Target, Actin-binding Rho-activating protein (possibly a single domain of it): MNAHSHVEKEVEELCLIIRSTGQKGEDGHVSVTFGQLFETYVTISNKVVGILLRARKHGLVRFEGEMLWQGKDDDVVITLLE

Starting design, an 80-residue minibinder: NERIAEQIRILERQVRQFVEVFGEEEQFRSEAREILRFWRSFVRVIEDNPGEDEEIIERNMRQFANVLREYREDAIEELQ

Folding the sequences together gives this model.
């Protein structure tokens, strides 16, 4: 019986979305703001903050802060670490 | 506002329950700390902005509630 965690798929999907919608910086990493990502996720999932927290824990993205508040934190940069 | 204050009390109770049930387990200690830090920062934003739009507060409370629900569901699944 093969059971895959949907958590892993959600994190993988997040990274693909960041790569496809973000901007590549001079350091080679693709970045997007939290506000842009939140708007993209309006039609995808209501769990984007939770997905971002797990992605950071796995070392796949970086962003500052202990939480993400939609509005106040819209300018927080989410960087894909590949 | 009385409705928002009640929602805050409900979420705080849920955070406390998560930390009490799972925070003693080594495998969930990191997650329990993350949730507590998130909640403390969340409450601080509300306290520091007493004139904030209720719709904005409720939107972000729903985001936190989703985060907490997911952490709780993941923890329950790992114990099974």
């Amino acid at each position: 019986m093969n059971a895959h965690s949907h958590v892993e798929k959600e994190v993988e999907e997040l990274c693909l979305i960041i790569r496809s919608t973000g901007q590549k910086g001079e350091d080679g990493h693709v970045s997007v703001t939290f506000g842009q990502l939140f708007e993209t996720y309006v039609t995808i999932s209501n769990k984007v903050v939770g997905i971002l927290l797990r992605a950071r824990k796995h070392g796949l993205v970086r962003f500052e802060g202990e939480m993400l508040w939609q509005g106040k934190d819209d300018d927080v940069v989410i960087t894909l670490l590949e | 506002n009385e409705r928002i204050a009640e929602q805050i009390r409900i979420l705080e109770r849920q955070v406390r329950q998560f930390v009490e049930v799972f925070g003693e387990e080594e495998q969930f200690r990191s997650e329990a700390r993350e949730i507590l830090r998130f909640w403390r920062s969340f409450v601080r934003v509300i306290e520091d902005n007493p004139g904030e739009d209720e719709e904005i507060i409720e939107r972000n409370m729903r985001q936190f509630a989703n985060v907490l629900r997911e952490y709780r569901e993941d923890a329950i699944e790992e114990l099974q």

The site on the target combined helical residues, including Phe38, Val49, Leu53 and Arg54, with loop residues Asn46, Lys47, Glu66, Met67, Trp69, Gln70 and Lys72. The binder faced it with its second and third helices. All structures and effects on binding were computed with a model rather than measured.

## Variant 1: N60D

N60D was predicted to be very damaging. Binder Asn60, on helix 3, had rested against target Trp69 and Gln70 and hydrogen-bonded to the Gln70 backbone. With aspartate, the binder could not be placed reliably. Aspartate has nearly the same shape but is charged and lacks the amide's hydrogen-bond donor, either of which might explain the loss.

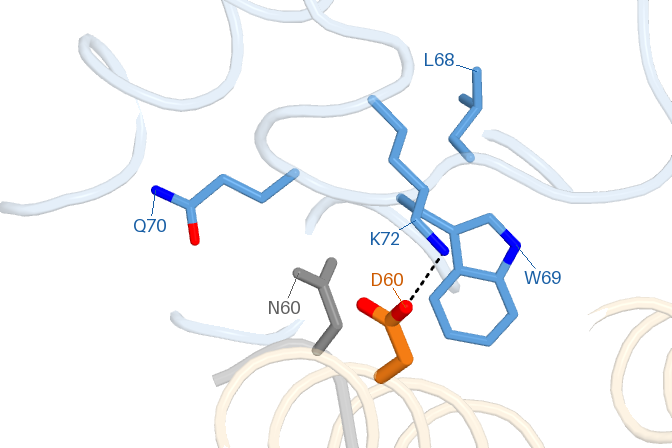
N60D near target Trp69 and Gln70, with the old side chain in gray, the new one in orange and target residues in blue. The close-ups each come from a single predicted structure, whose polar contacts are dashed; only those that persist from model to model count as bonds in the text.

## Variant 2: F38M

With F38M, predicted binding was stronger. Binder Phe38, on helix 2, had touched target Val49, Leu53 and Met67, and methionine kept the latter two. Binder Arg37 gained a salt bridge to target Glu66, while binder Ser41 lost its hydrogen bond there. A flexible hydrophobic chain may have let the helices settle better than a rigid ring did. This variant became the running best.

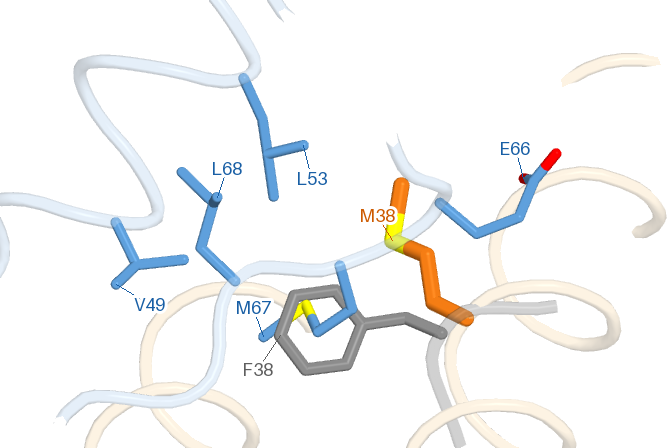
F38M with target Val49, Leu53 and Met67.

## Variant 3: D74N

D74N left predicted affinity essentially unchanged. Binder Asp74, on helix 3, had only grazed target Ala3 and His4, and asparagine made no lasting contact, so the charge at this peripheral spot seemed unimportant. The mutation was not kept.

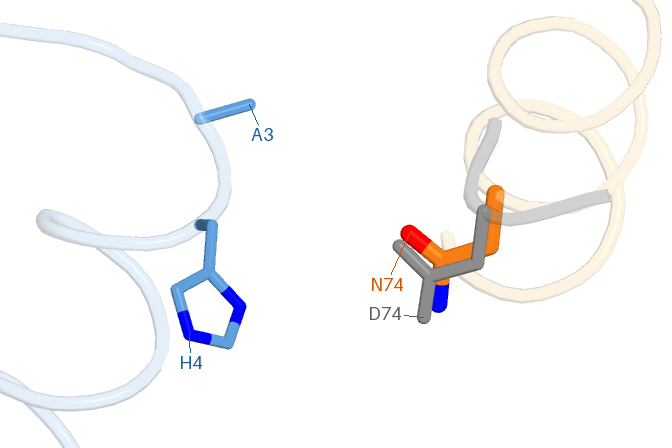
D74N near target Ala3 and His4.

## Variant 4: V67Q

V67Q came out far behind in the prediction. Binder Val67, on helix 3, had sat against target Leu53, and the glutamine variant gave no dependable complex. A longer, polar side chain was probably a poor match for this hydrophobic patch.

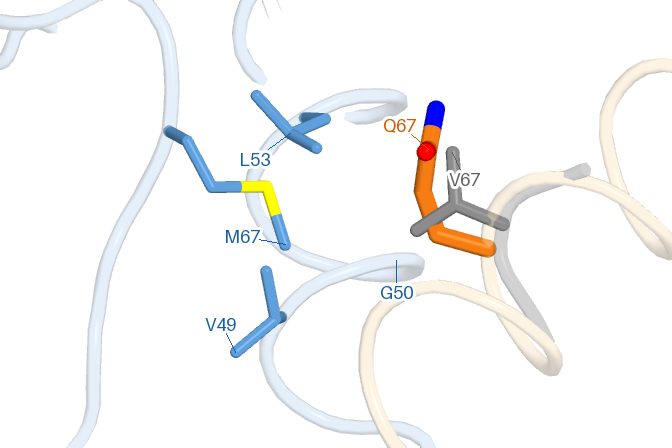
V67Q with target Val49, Gly50, Leu53 and Met67.

## Variant 5: F42L

F42L was expected to help. Both side chains at this helix 2 position lay against target Trp69. With leucine, binder Ser41 also touched and hydrogen-bonded to Trp69, while binder Ile46 and Ile56 left it, the latter for target Gln70. The smaller residue may have given the indole ring room to sit better. F42L joined F38M in the running best.

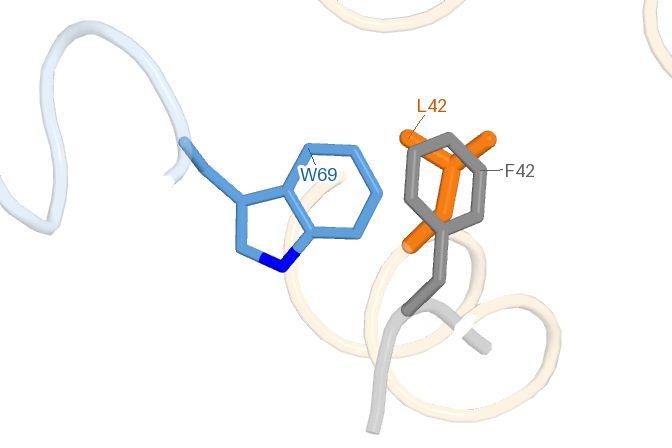
F42L beside target Trp69.

## Variant 6: S41H/E70S

Predicted affinity decreased sharply with S41H/E70S. On helix 2, binder Ser41 had hydrogen-bonded to target Trp69, whereas the bulkier histidine leaned on target Met67 instead. On helix 3, the salt bridge from binder Glu70 to target Arg54 gave way to a hydrogen bond from serine. Either change could have been responsible.

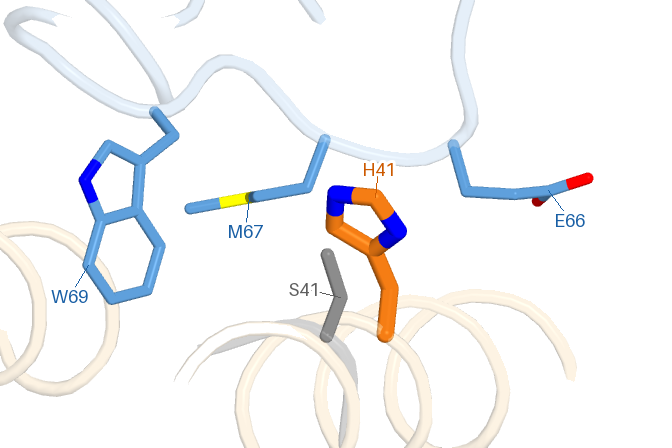
S41H with target Glu66, Met67 and Trp69.

## Variant 7: Q63A

Q63A was expected to hurt considerably. Binder Gln63, on helix 3, had lain against target Phe38 and Val49 and hydrogen-bonded to the backbone of target Asn46 and Val49. Alanine hardly reached the surface, and binder Asn66 also lost its bond to the Asn46 backbone. Glutamine apparently supplied both the length to fill this spot and an amide to anchor it.

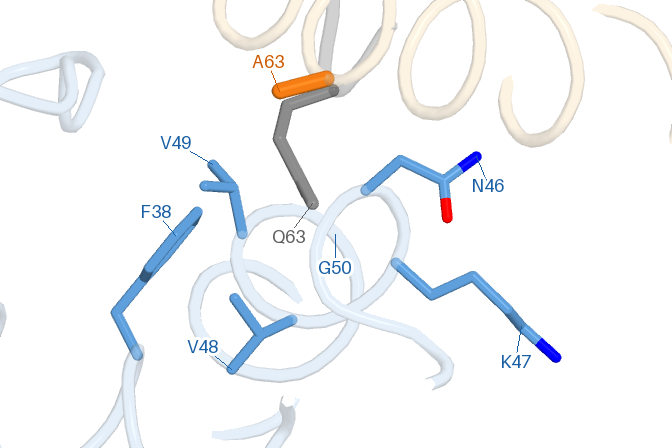
Q63A with target Phe38, Asn46 and Val49.

## Variant 8: L42F/V67I

L42F/V67I came out behind in the prediction. Binder Ile67 spread beyond target Leu53 to Val49, Gly50 and Met67. The restored Phe42 still touched target Trp69, but binder Ser41 lost its hold on that ring. Undoing F42L could account for the decline, so the value of isoleucine's wider contact remained unclear.

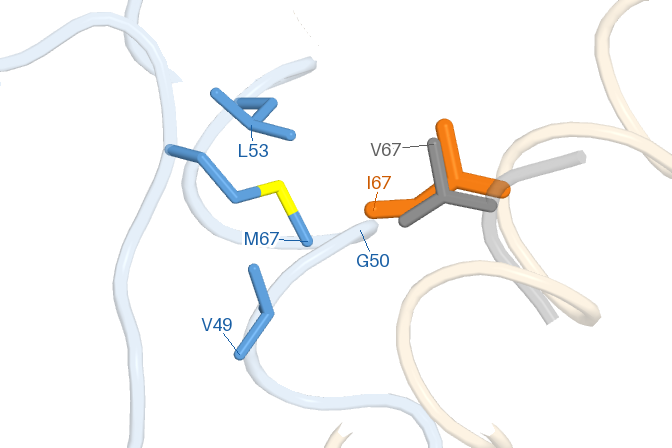
V67I with target Val49, Gly50, Leu53 and Met67.

## Variant 9: N66D/R69N

Predicted binding was weaker with N66D/R69N, both on helix 3. Binder Asn66 had hydrogen-bonded to the backbone of target Asn46 and touched Lys47, but aspartate only brushed them, despite the lysine's opposite charge. Binder Arg69 lost a marginal contact with Lys47 on becoming asparagine. The missing backbone bond was a plausible cause, though neither mutation was tested alone.

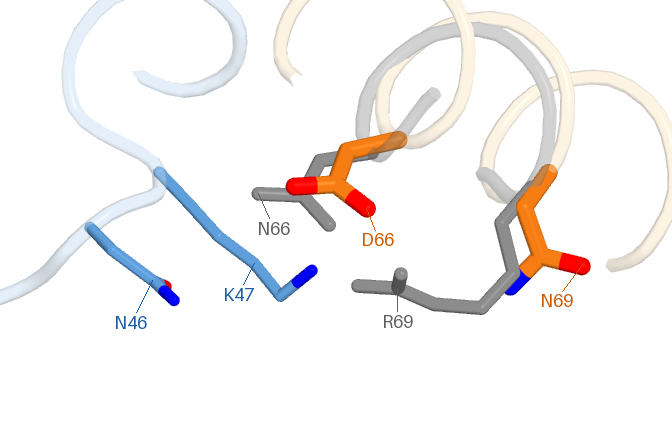
N66D/R69N near target Asn46 and Lys47.

## Variant 10: F64W/Y71W

F64W/Y71W was predicted to be highly damaging. On helix 3, binder Phe64 had touched target Trp69, while its replacement met target Met67. Binder Tyr71 had hydrogen-bonded to target Lys57, while its replacement made no stable contact. Binder Ser41 also came away from Trp69. The larger rings may have disturbed the fit, but their effects could not be separated.

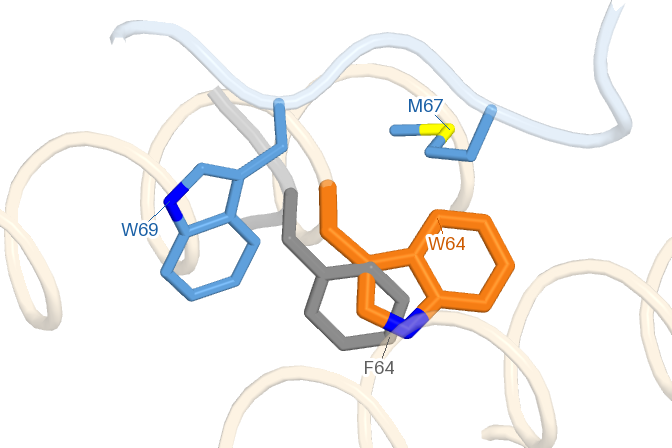
F64W with target Met67 and Trp69.

## Variant 11: N60L

N60L lowered predicted affinity greatly. Leucine still touched target Trp69 but lost both the contact with target Gln70 and the bond to its backbone. A similar-sized hydrophobic residue was not enough, suggesting that the hydrogen bond mattered.

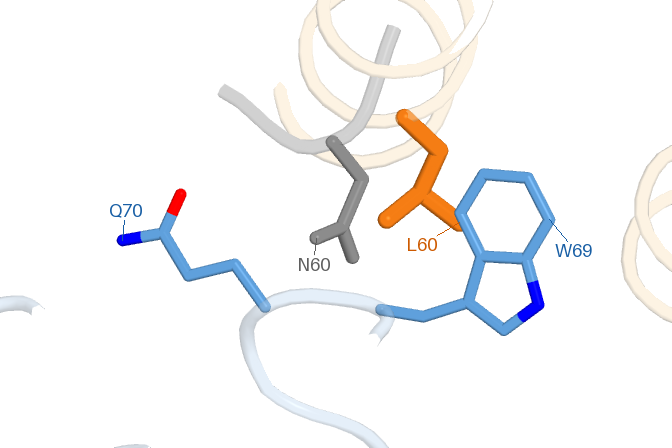
N60L with target Trp69 and Gln70.

## Variant 12: V45D

With V45D, predicted binding was much weaker. Like valine, aspartate at this helix 2 position touched target Trp69 and Lys72, so the contacts alone did not explain the drop. It formed no salt bridge with the lysine, and shielding an unpaired charge from water beside the indole may have been costly.

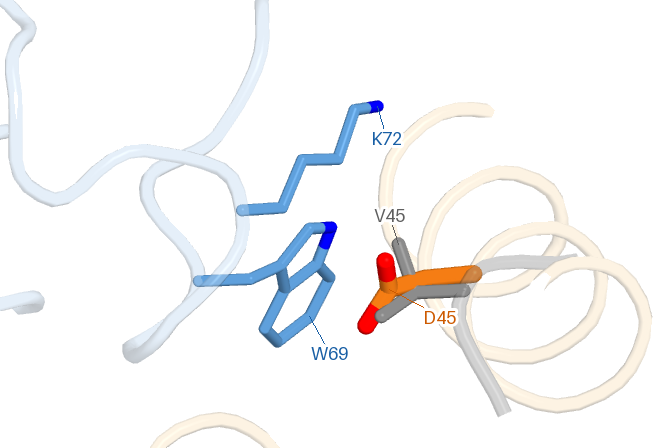
V45D with target Trp69 and Lys72.

## Variant 13: N60T

N60T also fell far behind in the prediction. Threonine kept the contact with target Trp69 but not the bond to the Gln70 backbone, which binder Gln63 took up without rescuing the result. The short hydroxyl side chain probably could not reach where asparagine's amide had.

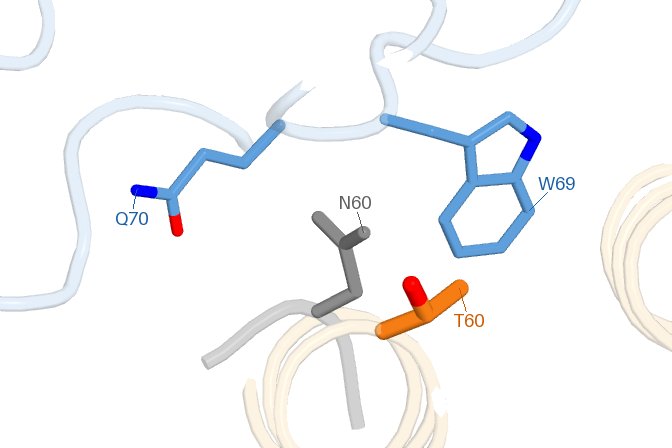
N60T with target Trp69 and Gln70.

## Variant 14: R59S/N60T

R59S/N60T was expected to hurt badly. Binder Arg59, on helix 3, had rested on target Phe38, next to Asn60 and its bond to target Gln70. With both replaced, the binding mode was uncertain. Since N60T alone had been predicted to be very damaging, this revealed little about serine at 59.

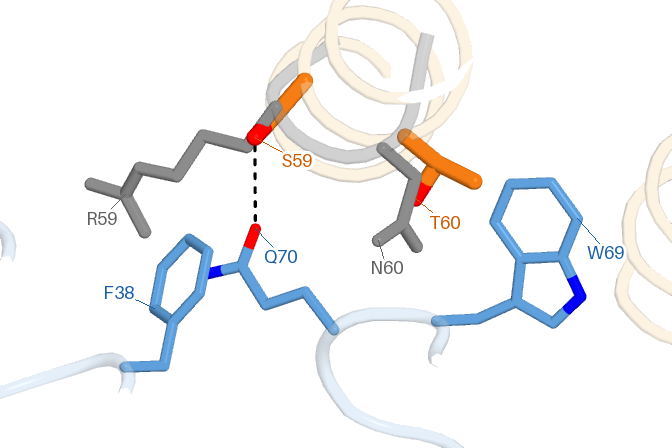
R59S/N60T with target Phe38, Trp69 and Gln70.

## Variant 15: Q63V/V67A

Predicted affinity fell steeply with Q63V/V67A, and no trustworthy arrangement of the complex emerged. Valine could not supply binder Gln63's side-chain bonds to the backbone of target Asn46 and Val49, and alanine offered less surface than binder Val67 to target Leu53. The first loss echoed Q63A, but the share of each was unknown.

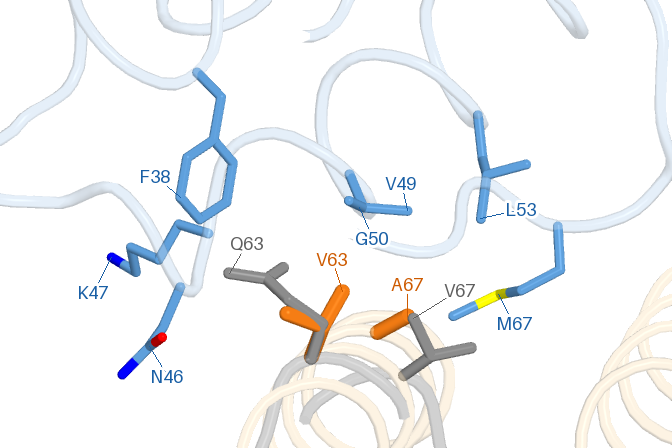
Q63V/V67A with target Phe38, Asn46, Val49 and Leu53.

## Variant 16: E34S/R59N

E34S/R59N was predicted to be advantageous. On helix 2, binder position 34 traded a salt bridge with target Lys57 for a hydrogen bond to target Glu66. Binder Asn59 kept arginine's contact with target Phe38 and added a hydrogen bond to target Gln70. Short polar residues may have suited the edges of this loop, although neither mutation could be credited alone. Both entered the running best.

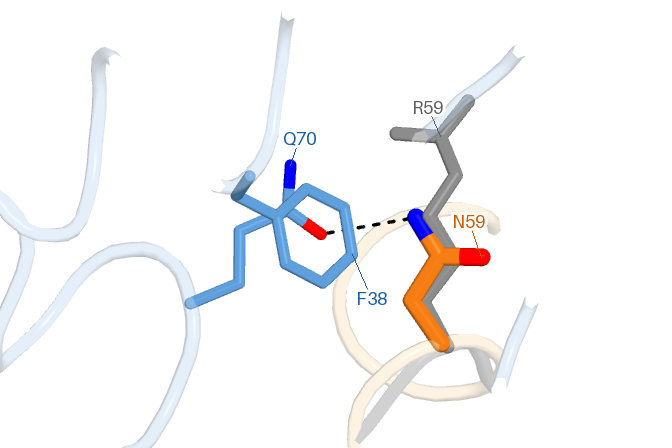
R59N with target Phe38 and Gln70.

## Variant 17: S34Y

S34Y was predicted to be tolerated, with no clear gain. Binder Ser34 had hydrogen-bonded to target Glu66; tyrosine lay against that residue and bonded to its backbone. Binder Arg37 and Val67 lost contact with target Glu66 and Met67, respectively, perhaps offsetting the added surface. Serine was retained.

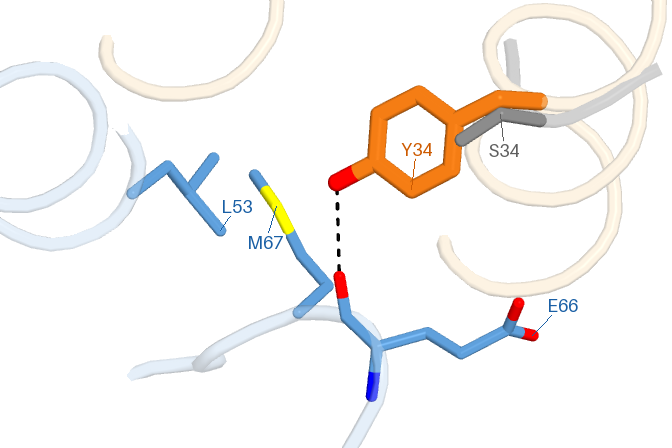
S34Y with target Leu53, Glu66 and Met67.

## Variant 18: N1S

N1S made no real difference to predicted binding. Neither side chain at the binder's N-terminus engaged the target consistently, and the mutation was not carried forward.

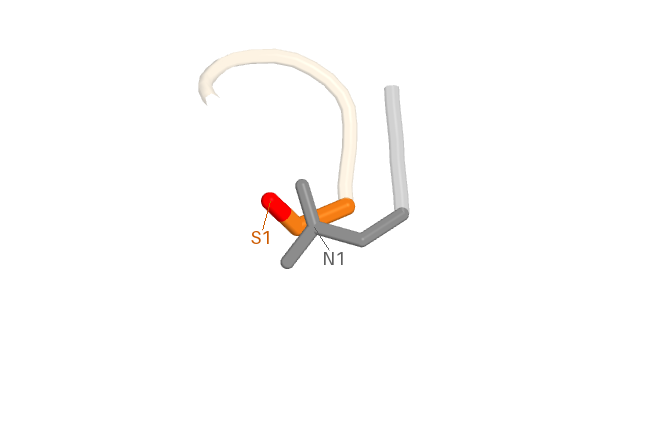
N1S, with no target residue close enough to be drawn.

## Variant 19: V45P

V45P came out about level in the prediction. Proline gave up valine's contacts with target Trp69 and Lys72, and binder Ser41 and Asn66 lost their hydrogen bonds to target Trp69 and Asn46. The contacts did not explain this tolerance, and proline usually strains a helix. The result did suggest that V45D had suffered from its charge more than from the loss of valine. Val45 stayed.

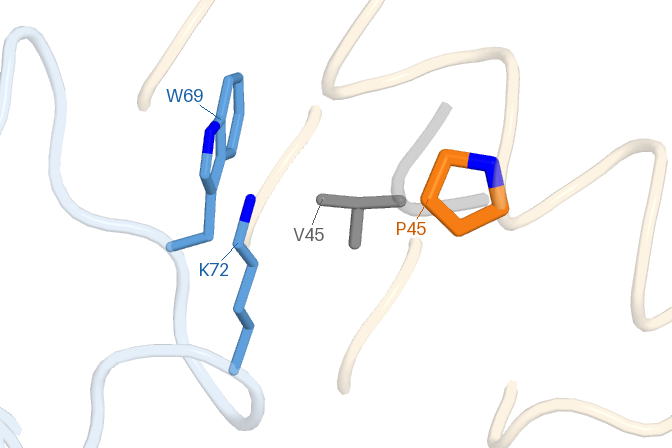
V45P with target Trp69 and Lys72.

## The resulting design

The overall best was variant 16, carrying E34S/F38M/F42L/R59N. Its predicted binding was much stronger than that of the starting design, and its interface was modelled with confidence.

Final sequence: NERIAEQIRILERQVRQFVEVFGEEEQFRSEARSILRMWRSLVRVIEDNPGEDEEIIENNMRQFANVLREYREDAIEELQ

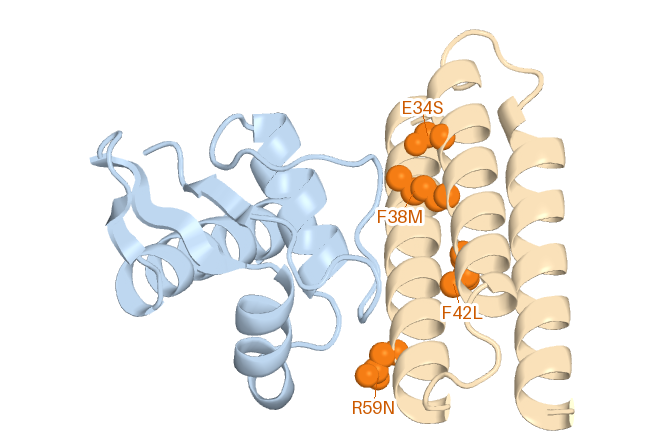
The whole final complex, with the target in pale blue, the binder in pale orange and side chains that differ from the start as orange spheres.

## What the target wanted

The predictions favored neutral amides on helix 3 that could reach the target's backbone. Binder Asn60 bonded to target Gln70 and accepted none of aspartate, leucine or threonine. Binder Gln63 bonded to target Asn46, Val48 and Val49 in the final model, and both variants that shortened it fared much worse. Binder Asn66, at target Asn46, fitted the same pattern on less direct evidence.

Around these anchors, the predictions favored moderately sized hydrophobic residues: methionine over phenylalanine at binder position 38 near target Met67, leucine over phenylalanine at 42 against target Trp69, and valine over glutamine at 67 against target Leu53. Binder Ser41, Phe64, Glu70 and Tyr71 looked worth keeping and Ser34 with Asn59 worth adopting, though that support came from paired mutations. Positions 1 and 74 tolerated the changes tried, and 34 also accepted tyrosine.

The changes to avoid, by these predictions, were removing the backbone-binding amides, placing a negative charge beside target Trp69 at binder position 45 or 60, and putting a long polar side chain against target Leu53 at position 67.